A binder at this site on a bacterial class I SAM-dependent methyltransferase faces a mixed chemical problem. The largely helical surface places acidic and amide side chains, which need polar partners when they lose their water, close to leucines and a phenylalanine, which favor nonpolar cover. The binder here is a nanobody. All structures and outcomes described below come from computation, and none has been measured at the bench.

Target sequence: MLTFSASIDSYYGSKRKGKNIMSEFDSRARDWDNEQRHLDRSQAIASELLKAIPVKADMRALEYGAGTGLLSFLLKDNFSEITMMDSSREMVNVTQEKIQAASASNLKALFIDLEKEDFKGEFDIIYNQMTMHHVGNIDLIIGKFHSMLSKGGYLAIADLCKEDGSFHVDKKVPHNGFDMQELSSMLKKHGFNNIAHRQCYILKKAVASGELKDFPVFMMTATR

Starting nanobody sequence: QVQLVESGGALVQPGGSLRLSCAASGFTSRIYSARWYRQAPGKEREWVAWIIIVFNRTSYEDSVEGRFTISRDDARNTVYLQMNSLKPEDTAVYYCAASSLSRRRGSQTYWGQGTQVTVSS

Co-folded model of the target and the binder:
């Protein structure tokens, strides 16, 4: 009886099929979405969000740092509309193409950097995944989340628990994950209430030594 | 209890067609990804087809592209593999694998028991 290995290099068919003529955009989007690990992580985060927050179909949602929009696509039937923000023009272009291809009329993709500019809009829920550890001024951004939420609205942050700096082997990031008490205190400072957190996923990644390490992902939720 | 059950394997002549089914039961969350694999006697299990259900996007191993089609029926919670223009080298046990959330751990991949396809004159 053979066990199927979940190793990083088990992309038998999808990687080998990438020789078809497509734009570089199409290839990059297909590669990201075709990785089972990315799908598994976003599905786990979506499920935890739906457990932790009493979601209603008439809610207006914002995803901060949406990337290719995988999490919002998994949630598209749970909200009346979802706005997906990203500061990468390339990611927004990919997500806009996916929206059109899927005829997902309740999804929008916006090119914006909330560290540099404000956005006028009101939402009933704001969520993000694996974004905040890339953000230099999380204090500023959390304040903007509070201002864009309706009263009683929800914030959900899914990101790395505090780690030793080995997660991003080939680049430096502003934050090596987050301490739950420190992040909770920052949310309280900005007027958030009912702050709770739990681990929702374990991300397995090879670090510089070649060792496969576990990196816990939390979800922290709060209300305005 | 979570279960995947494949069916539809049979003996067929070259050039024939079969449709395999993979029926899912006992899942508390919808399947978000499904794949077919096959294993011929004495060979390694190889990937055949993949559907990313949230996008209804499909991909195929080179030797079956154009002949095989993966699809799903949400109402029946079932994944299909339509196999046309079958060749003797398609002879194998075919396995369904599907990914869904477990109770506490996030995503898990589940496997069926396999169904035999034999292509022989």
């Amino acid at each position: 009886m053979l066990t199927f290995s979940a190793s990083i290099d088990s992309y038998y068919g999808s990687k080998r099929k990438g020789k078809n003529i497509m734009s570089e955009f199409d290839s990059r989007a297909r590669d990201w979405d075709n990785e089972q690990r990315h799908l598994d992580r976003s599905q786990a985060i979506a499920s935890e969000l739906l457990k932790a927050i009493p979601v209603k179909a008439d809610m207006r949602a914002l995803e901060y740092g949406a990337g290719t929009g995988l999490l919002s696509f998994l949630l598209k039937d749970n909200f009346s509309e979802i706005t997906m923000m990203d500061s990468s023009r390339e990611m927004v272009n990919v997500t806009q193409e996916k929206i059109q291809a899927a005829s997902a009329s309740n999804l929008k993709a916006l090119f914006i950097d909330l560290e540099k500019e404000d956005f006028k809009g009101e939402f009933d829920i704001i969520y993000n995944q694996m974004t905040m550890h890339h953000v230099g001024n999380i204090d500023l951004i959390i304040g903007k989340f509070h201002s864009m939420l309706s009263k009683g609205g929800y914030l959900a942050i899914a990101d790395l628990c505090k780690e030793d700096g080995s997660f991003h082997v080939d680049k430096k990031v502003p934050h090596n994950g987050f301490d739950m008490q420190e992040l909770s205190s920052m949310l309280k400072k900005h007027g958030f209430n009912n702050i709770a957190h739990r681990q929702c996923y374990i991300l397995k990644k090879a670090v510089a030594s070649g060792e496969l390490k576990d990196f816990p992902v939390f979800m922290m939720t709060a209300t305005r | 209890q979570v279960q995947l059950v494949e069916s539809g394997g049979a003996l067929v002549q070259p050039g024939g067609s079969l449709r395999l089914s993979c029926a899912a039961s006992g899942f508390t969350s919808r399947i978000y990804s499904a794949r077919w694999y096959r294993q011929a006697p004495g060979k390694e299990r190889e990937w055949v087809a993949w559907i990313i259900i949230v996008f209804n996007r499909t991909s195929y191993e080179d030797s079956v592209e154009g002949r095989f089609t993966i699809s799903r029926d949400d109402a029946r919670n079932t994944v299909y593999l339509q196999m046309n223009s079958l060749k003797p080298e398609d002879t194998a046990v075919y396995y369904c694998a599907a990914s869904s959330l477990s109770r506490r751990r996030g995503s898990q991949t589940y496997w069926g028991q396999g169904t035999q396809v034999t292509v022989s004159s």

Residues are numbered sequentially along each chain, not by an antibody scheme. In the starting model, CDR1 of the nanobody lays Tyr32 against target Leu39, Asp40 and Gln43, while its Ser33 and Arg35 join Ser99 of CDR3 in hydrogen bonding to target Gln36. CDR2 spans target Asp33 and Asn34 and a nonpolar patch around Phe73. Leu101 of CDR3 rests along target Gln43, Ala44 and Ser47.

Ser107→Asn, in CDR3, leaves predicted binding about where it was. The serine lies against target Asp40, and the asparagine keeps that contact while adding a hydrogen bond to the Asp40 backbone. Elsewhere, binder Trp50 gains contact with target Glu35 and Gln36, but binder Leu101 loses target Gln43, so gains and losses may cancel. The starting sequence remains the best design so far.

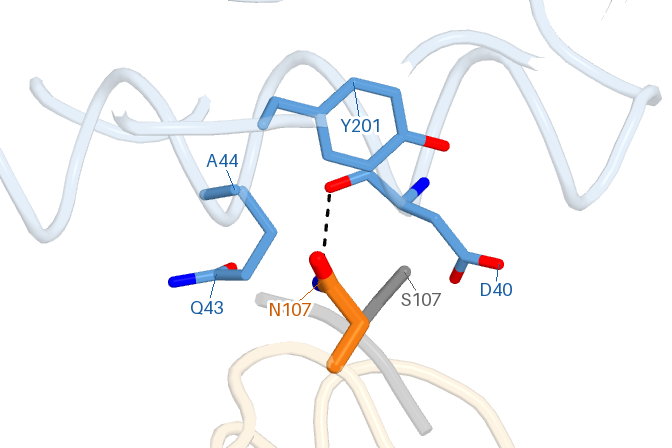
Ser107→Asn near target Asp40, Gln43, Ala44 and Tyr201, with the old side chain in gray, the new one in orange and target residues in blue. In every panel, a dashed line is a polar contact in that particular model; the text goes by what most predictions agree on, which may be fewer bonds.

The Trp50→Arg mutant, altered in CDR2, underperforms the starting design in silico. Tryptophan sits against target Asn34, whereas the arginine mutant cannot be placed on the target with confidence. A flexible, charged chain is probably a poor substitute for the broad, rigid indole ring, and Trp50 stays.

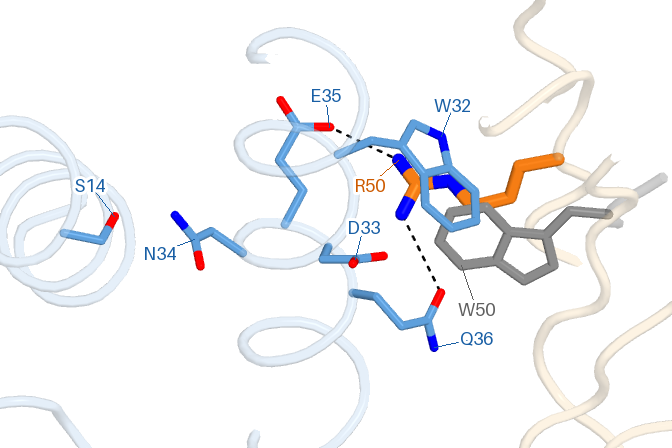
Trp50→Arg beside target Ser14 and the stretch from Trp32 to Gln36.

Arg103→Glu, in CDR3, is predicted to boost binding. The arginine has no steady partner on the target, and the glutamate only grazes target Lys51. Binder Trp50 also picks up a contact with target Gln36. With so little direct contact, the likely explanation is electrostatic: a negative charge replaces a positive one near a lysine, and charges interact without close packing. Glu103 is carried forward.

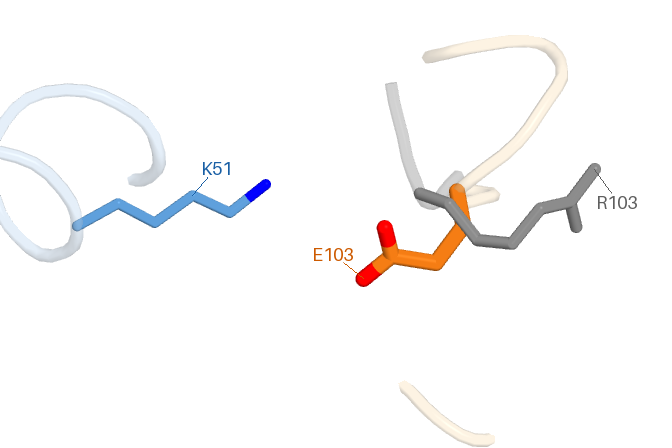
Arg103→Glu with target Lys51.

With Val54→Ile in CDR2, the mutant is computed to be roughly level with the best design so far. Valine touches both Phe73 and Leu74 of the target, while isoleucine touches only Leu74. The extra carbon apparently finds no additional nonpolar surface in this setting, and valine is retained.

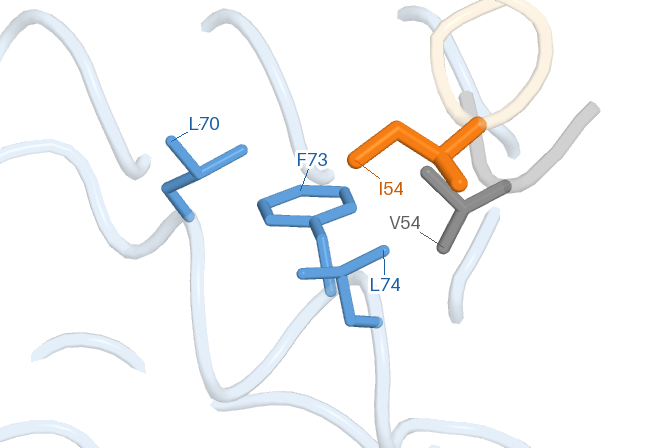
Val54→Ile near target Leu70, Phe73 and Leu74.

Ser107→Asn, now made on the design carrying Glu103, is expected to give a stronger binder. Here the serine already contacts target Asp40 and hydrogen bonds to its backbone, and the asparagine does the same. The contacts therefore do not explain the gain, or why the same replacement was neutral before. Asn107 joins the best design so far.

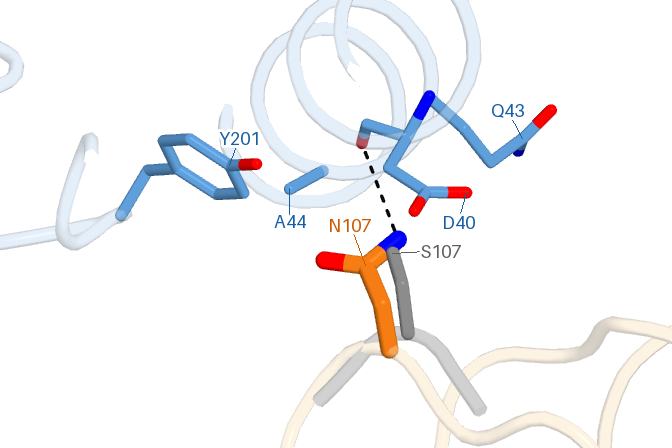
Ser107→Asn in the Glu103 background, with target Asp40, Gln43, Ala44 and Tyr201.

The CDR2 mutant Phe55→Ile outperforms that design in silico. Phenylalanine reaches target Asp33, Leu70, Phe73 and Lys98, of which isoleucine keeps only Asp33 and Phe73. However, binder Arg57 gains a hydrogen bond to target Asn34, and binder Trp111 comes into contact with target Met1. The smaller, branched side chain may let its neighbors settle more favorably, which would mean that a residue's own reach is an incomplete guide to its value. Ile55 is kept.

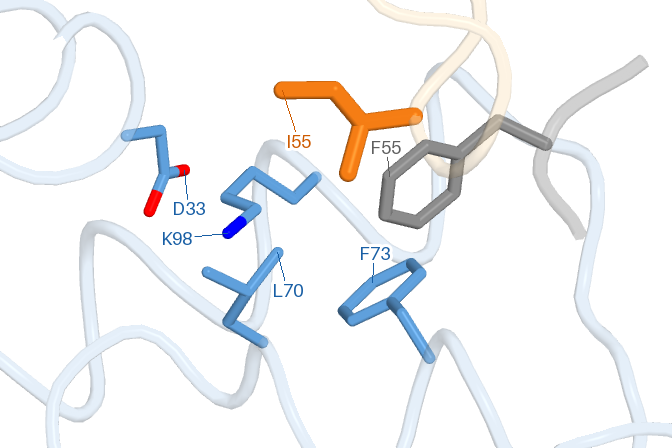
Phe55→Ile among target Asp33, Leu70, Phe73 and Lys98.

Arg35→Tyr, in CDR1, is predicted to diminish binding sharply. Arginine lies against target Gln36 and hydrogen bonds to it, but with tyrosine no reliable bound arrangement emerges. Although tyrosine can also donate a hydrogen bond, its stiff ring probably cannot present the donor where the long arginine side chain does. The replacement is dropped.

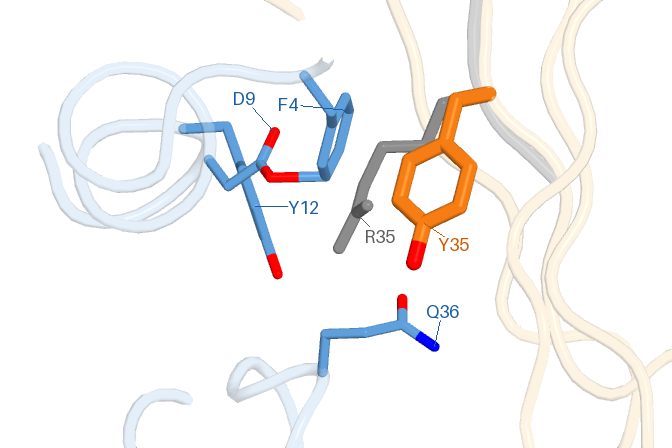
Arg35→Tyr laid onto the earlier design's pose, with target Phe4, Asp9, Tyr12 and Gln36.

Trp50→Gly is expected to make a far weaker binder. In the best design so far, the indole touches target Tyr12, Asn34, Glu35 and Leu39, and without it the model no longer settles on a binding mode. Glycine removes that entire contact surface and may also loosen the local backbone. Tryptophan is again retained.

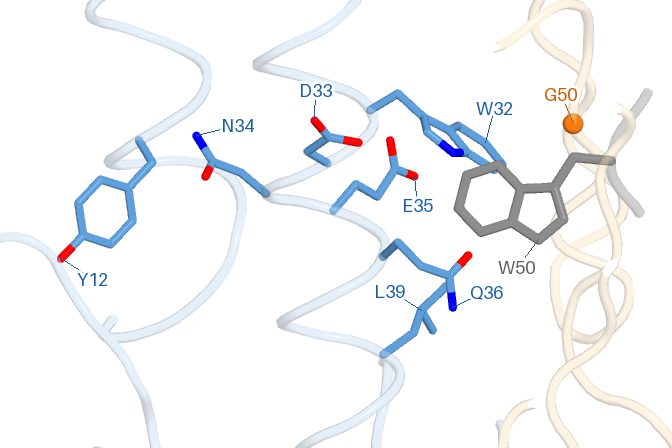
Trp50→Gly with nearby target residues, including Tyr12, Asn34, Glu35 and Leu39.

The Ile55→Val mutant underperforms by a wide margin in silico. Isoleucine contacts target Asp33 and Phe73, while the placement of the valine mutant is too uncertain to assign contacts. Taken with the phenylalanine result, this suggests a narrow preference in size and shape, with the ring bulkier than is ideal and valine too short to fill the space. Ile55 stays.

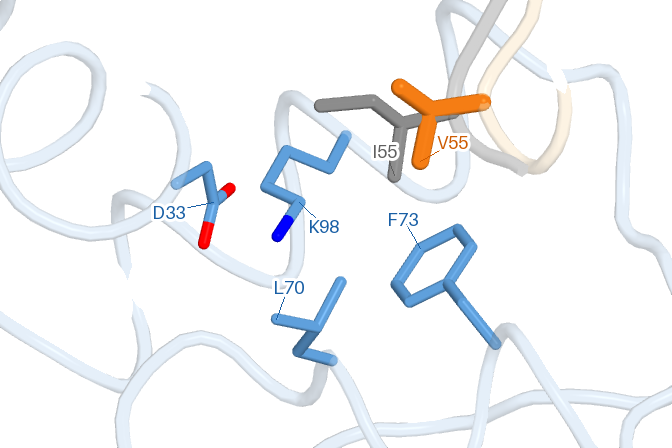
Ile55→Val superimposed on the earlier design's pose, with target Asp33, Leu70, Phe73 and Lys98.

For Arg57→Phe, in CDR2, the prediction is greatly diminished binding. Arginine hydrogen bonds to target Asn34, although it also sits near the like charge of target Arg30. Phenylalanine would remove that repulsion, yet it yields no dependable model of the complex. Losing a hydrogen bond donor, along with a positive charge near target Asp33, plausibly costs much more than the relief is worth. Arg57 is kept.

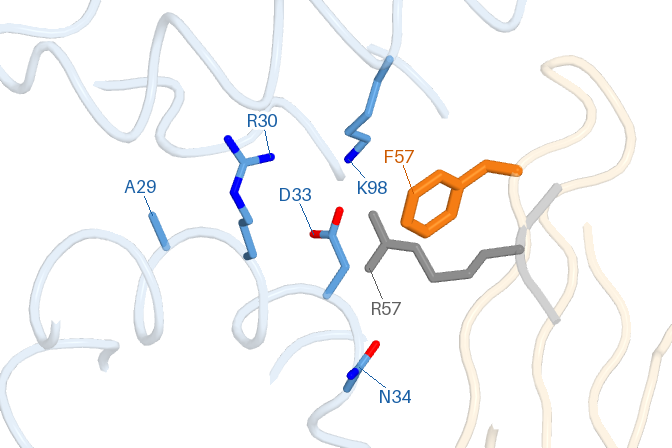
Arg57→Phe near target Ala29, Arg30, Asp33, Asn34 and Lys98.

Ile52→Val, also in CDR2, gives what is expected to be a much weaker binder. Isoleucine rests on target Leu39, and the valine mutant has no well-defined position on the target. The single carbon removed may be needed to reach the leucine or to support the loop, though the contacts alone do not account for so large an effect. The best design so far is unchanged.

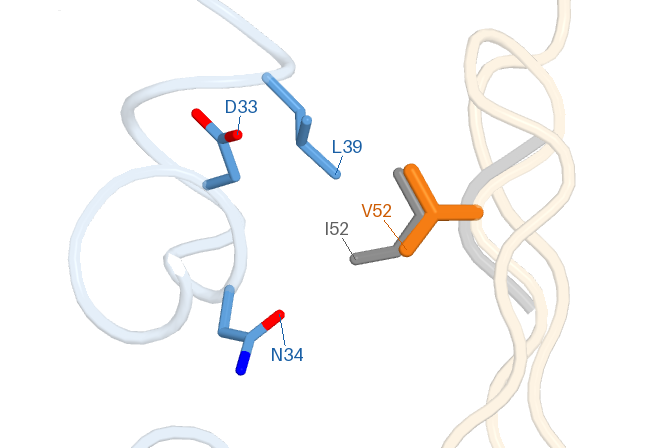
Ile52→Val mapped onto the earlier design's pose, with target Asp33, Asn34 and Leu39.

Val54→Ile, made this time with Asn107 and Ile55 present, is predicted to boost binding. Isoleucine preserves the valine's contacts with target Phe73 and Leu74 and extends to Leu39, linking these nonpolar side chains. The earlier exchange of neighboring Phe55 for isoleucine may have made room for this fit, although no mutant separates its influence from that of Asn107. Ile54 is carried forward.

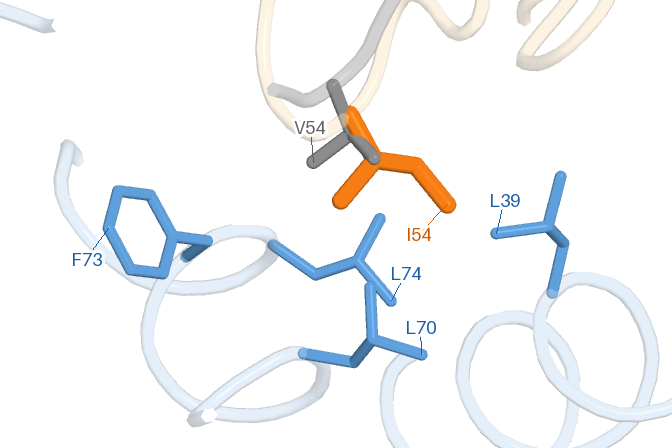
Val54→Ile among target Leu39, Leu70, Phe73 and Leu74.

In silico, Arg35→Ile heavily underperforms the best design so far. Arginine supplies a hydrogen bond to target Gln36 that an isoleucine side chain cannot form, and the mutant's binding geometry is left unresolved. Since an aromatic and an aliphatic replacement both fare badly, the position appears to need arginine's combination of reach and polarity. Arg35 remains.

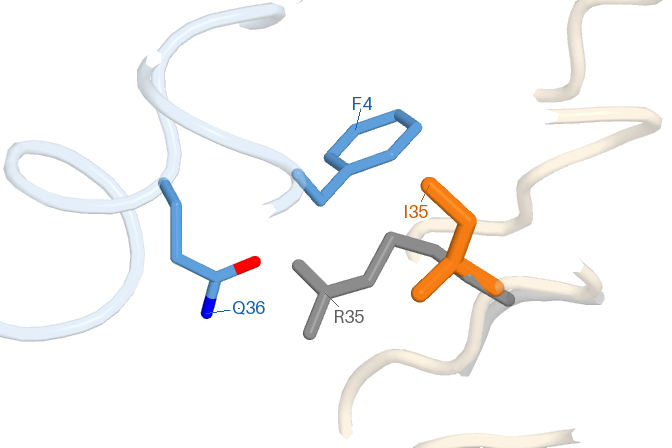
Arg35→Ile overlaid on the earlier design's pose, with target Phe4 and Gln36.

Trp50→His is predicted to diminish binding severely. Tryptophan touches target Asn34 and Leu39, but histidine keeps only Asn34, and the nanobody shifts on the target. Binder Arg35 gains a hydrogen bond to the backbone of target Asn34, and binder Ile52 meets target Asp33 and Asn34. In exchange, binder Ile54 leaves target Leu39, binder Arg57 loses its hydrogen bond to target Asn34, and binder Leu101 parts from target Ala44. The larger ring seems to set the position of the whole interface, so aromatic character alone is not enough. The replacement is not adopted.

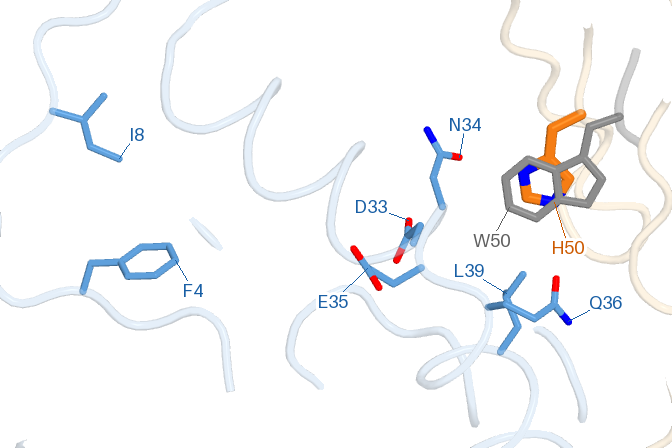
Trp50→His with surrounding target residues, including Asp33, Asn34, Gln36 and Leu39.

The best design overall carries Val54→Ile, Phe55→Ile, Arg103→Glu and Ser107→Asn. It far outperforms the starting nanobody in silico, although its interface is predicted with only moderate confidence.

Final nanobody sequence: QVQLVESGGALVQPGGSLRLSCAASGFTSRIYSARWYRQAPGKEREWVAWIIIIINRTSYEDSVEGRFTISRDDARNTVYLQMNSLKPEDTAVYYCAASSLSERRGNQTYWGQGTQVTVSS

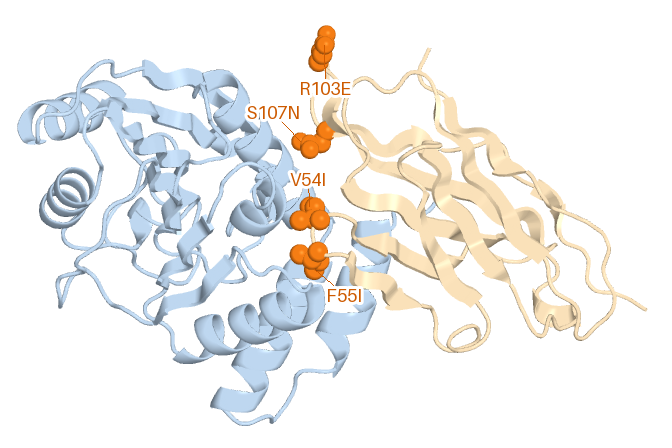
The whole final complex, with the target in pale blue, the binder in pale orange and the side chains that differ from the start as orange spheres.

The predictions favor a binder that covers the target's nonpolar side chains with closely sized CDR2 residues. Trp50 provides a large, flat ring against target Asn34 and Leu39. Isoleucine suits binder positions 52, 54 and 55, which together cover target Leu39, Phe73 and Leu74, though its advantage at 54 depends on the surrounding sequence.

Around this core, the models favor polar partners: binder Ser33, Arg35 and Ser99 for target Gln36, and binder Tyr32 and Asn107 for target Asp40. Binder Arg57 forms a salt bridge with target Asp33 and hydrogen bonds to target Asn34 and the Arg30 backbone. In CDR3, Leu101 adds nonpolar contact with target Gln43 and Ala44, and glutamate is preferred to arginine at position 103, near target Lys51. The replacements to avoid, by these predictions, are those that shrink Trp50, shorten Ile52 or Ile55 to valine, or trade Arg35 or Arg57 for an aromatic or nonpolar side chain.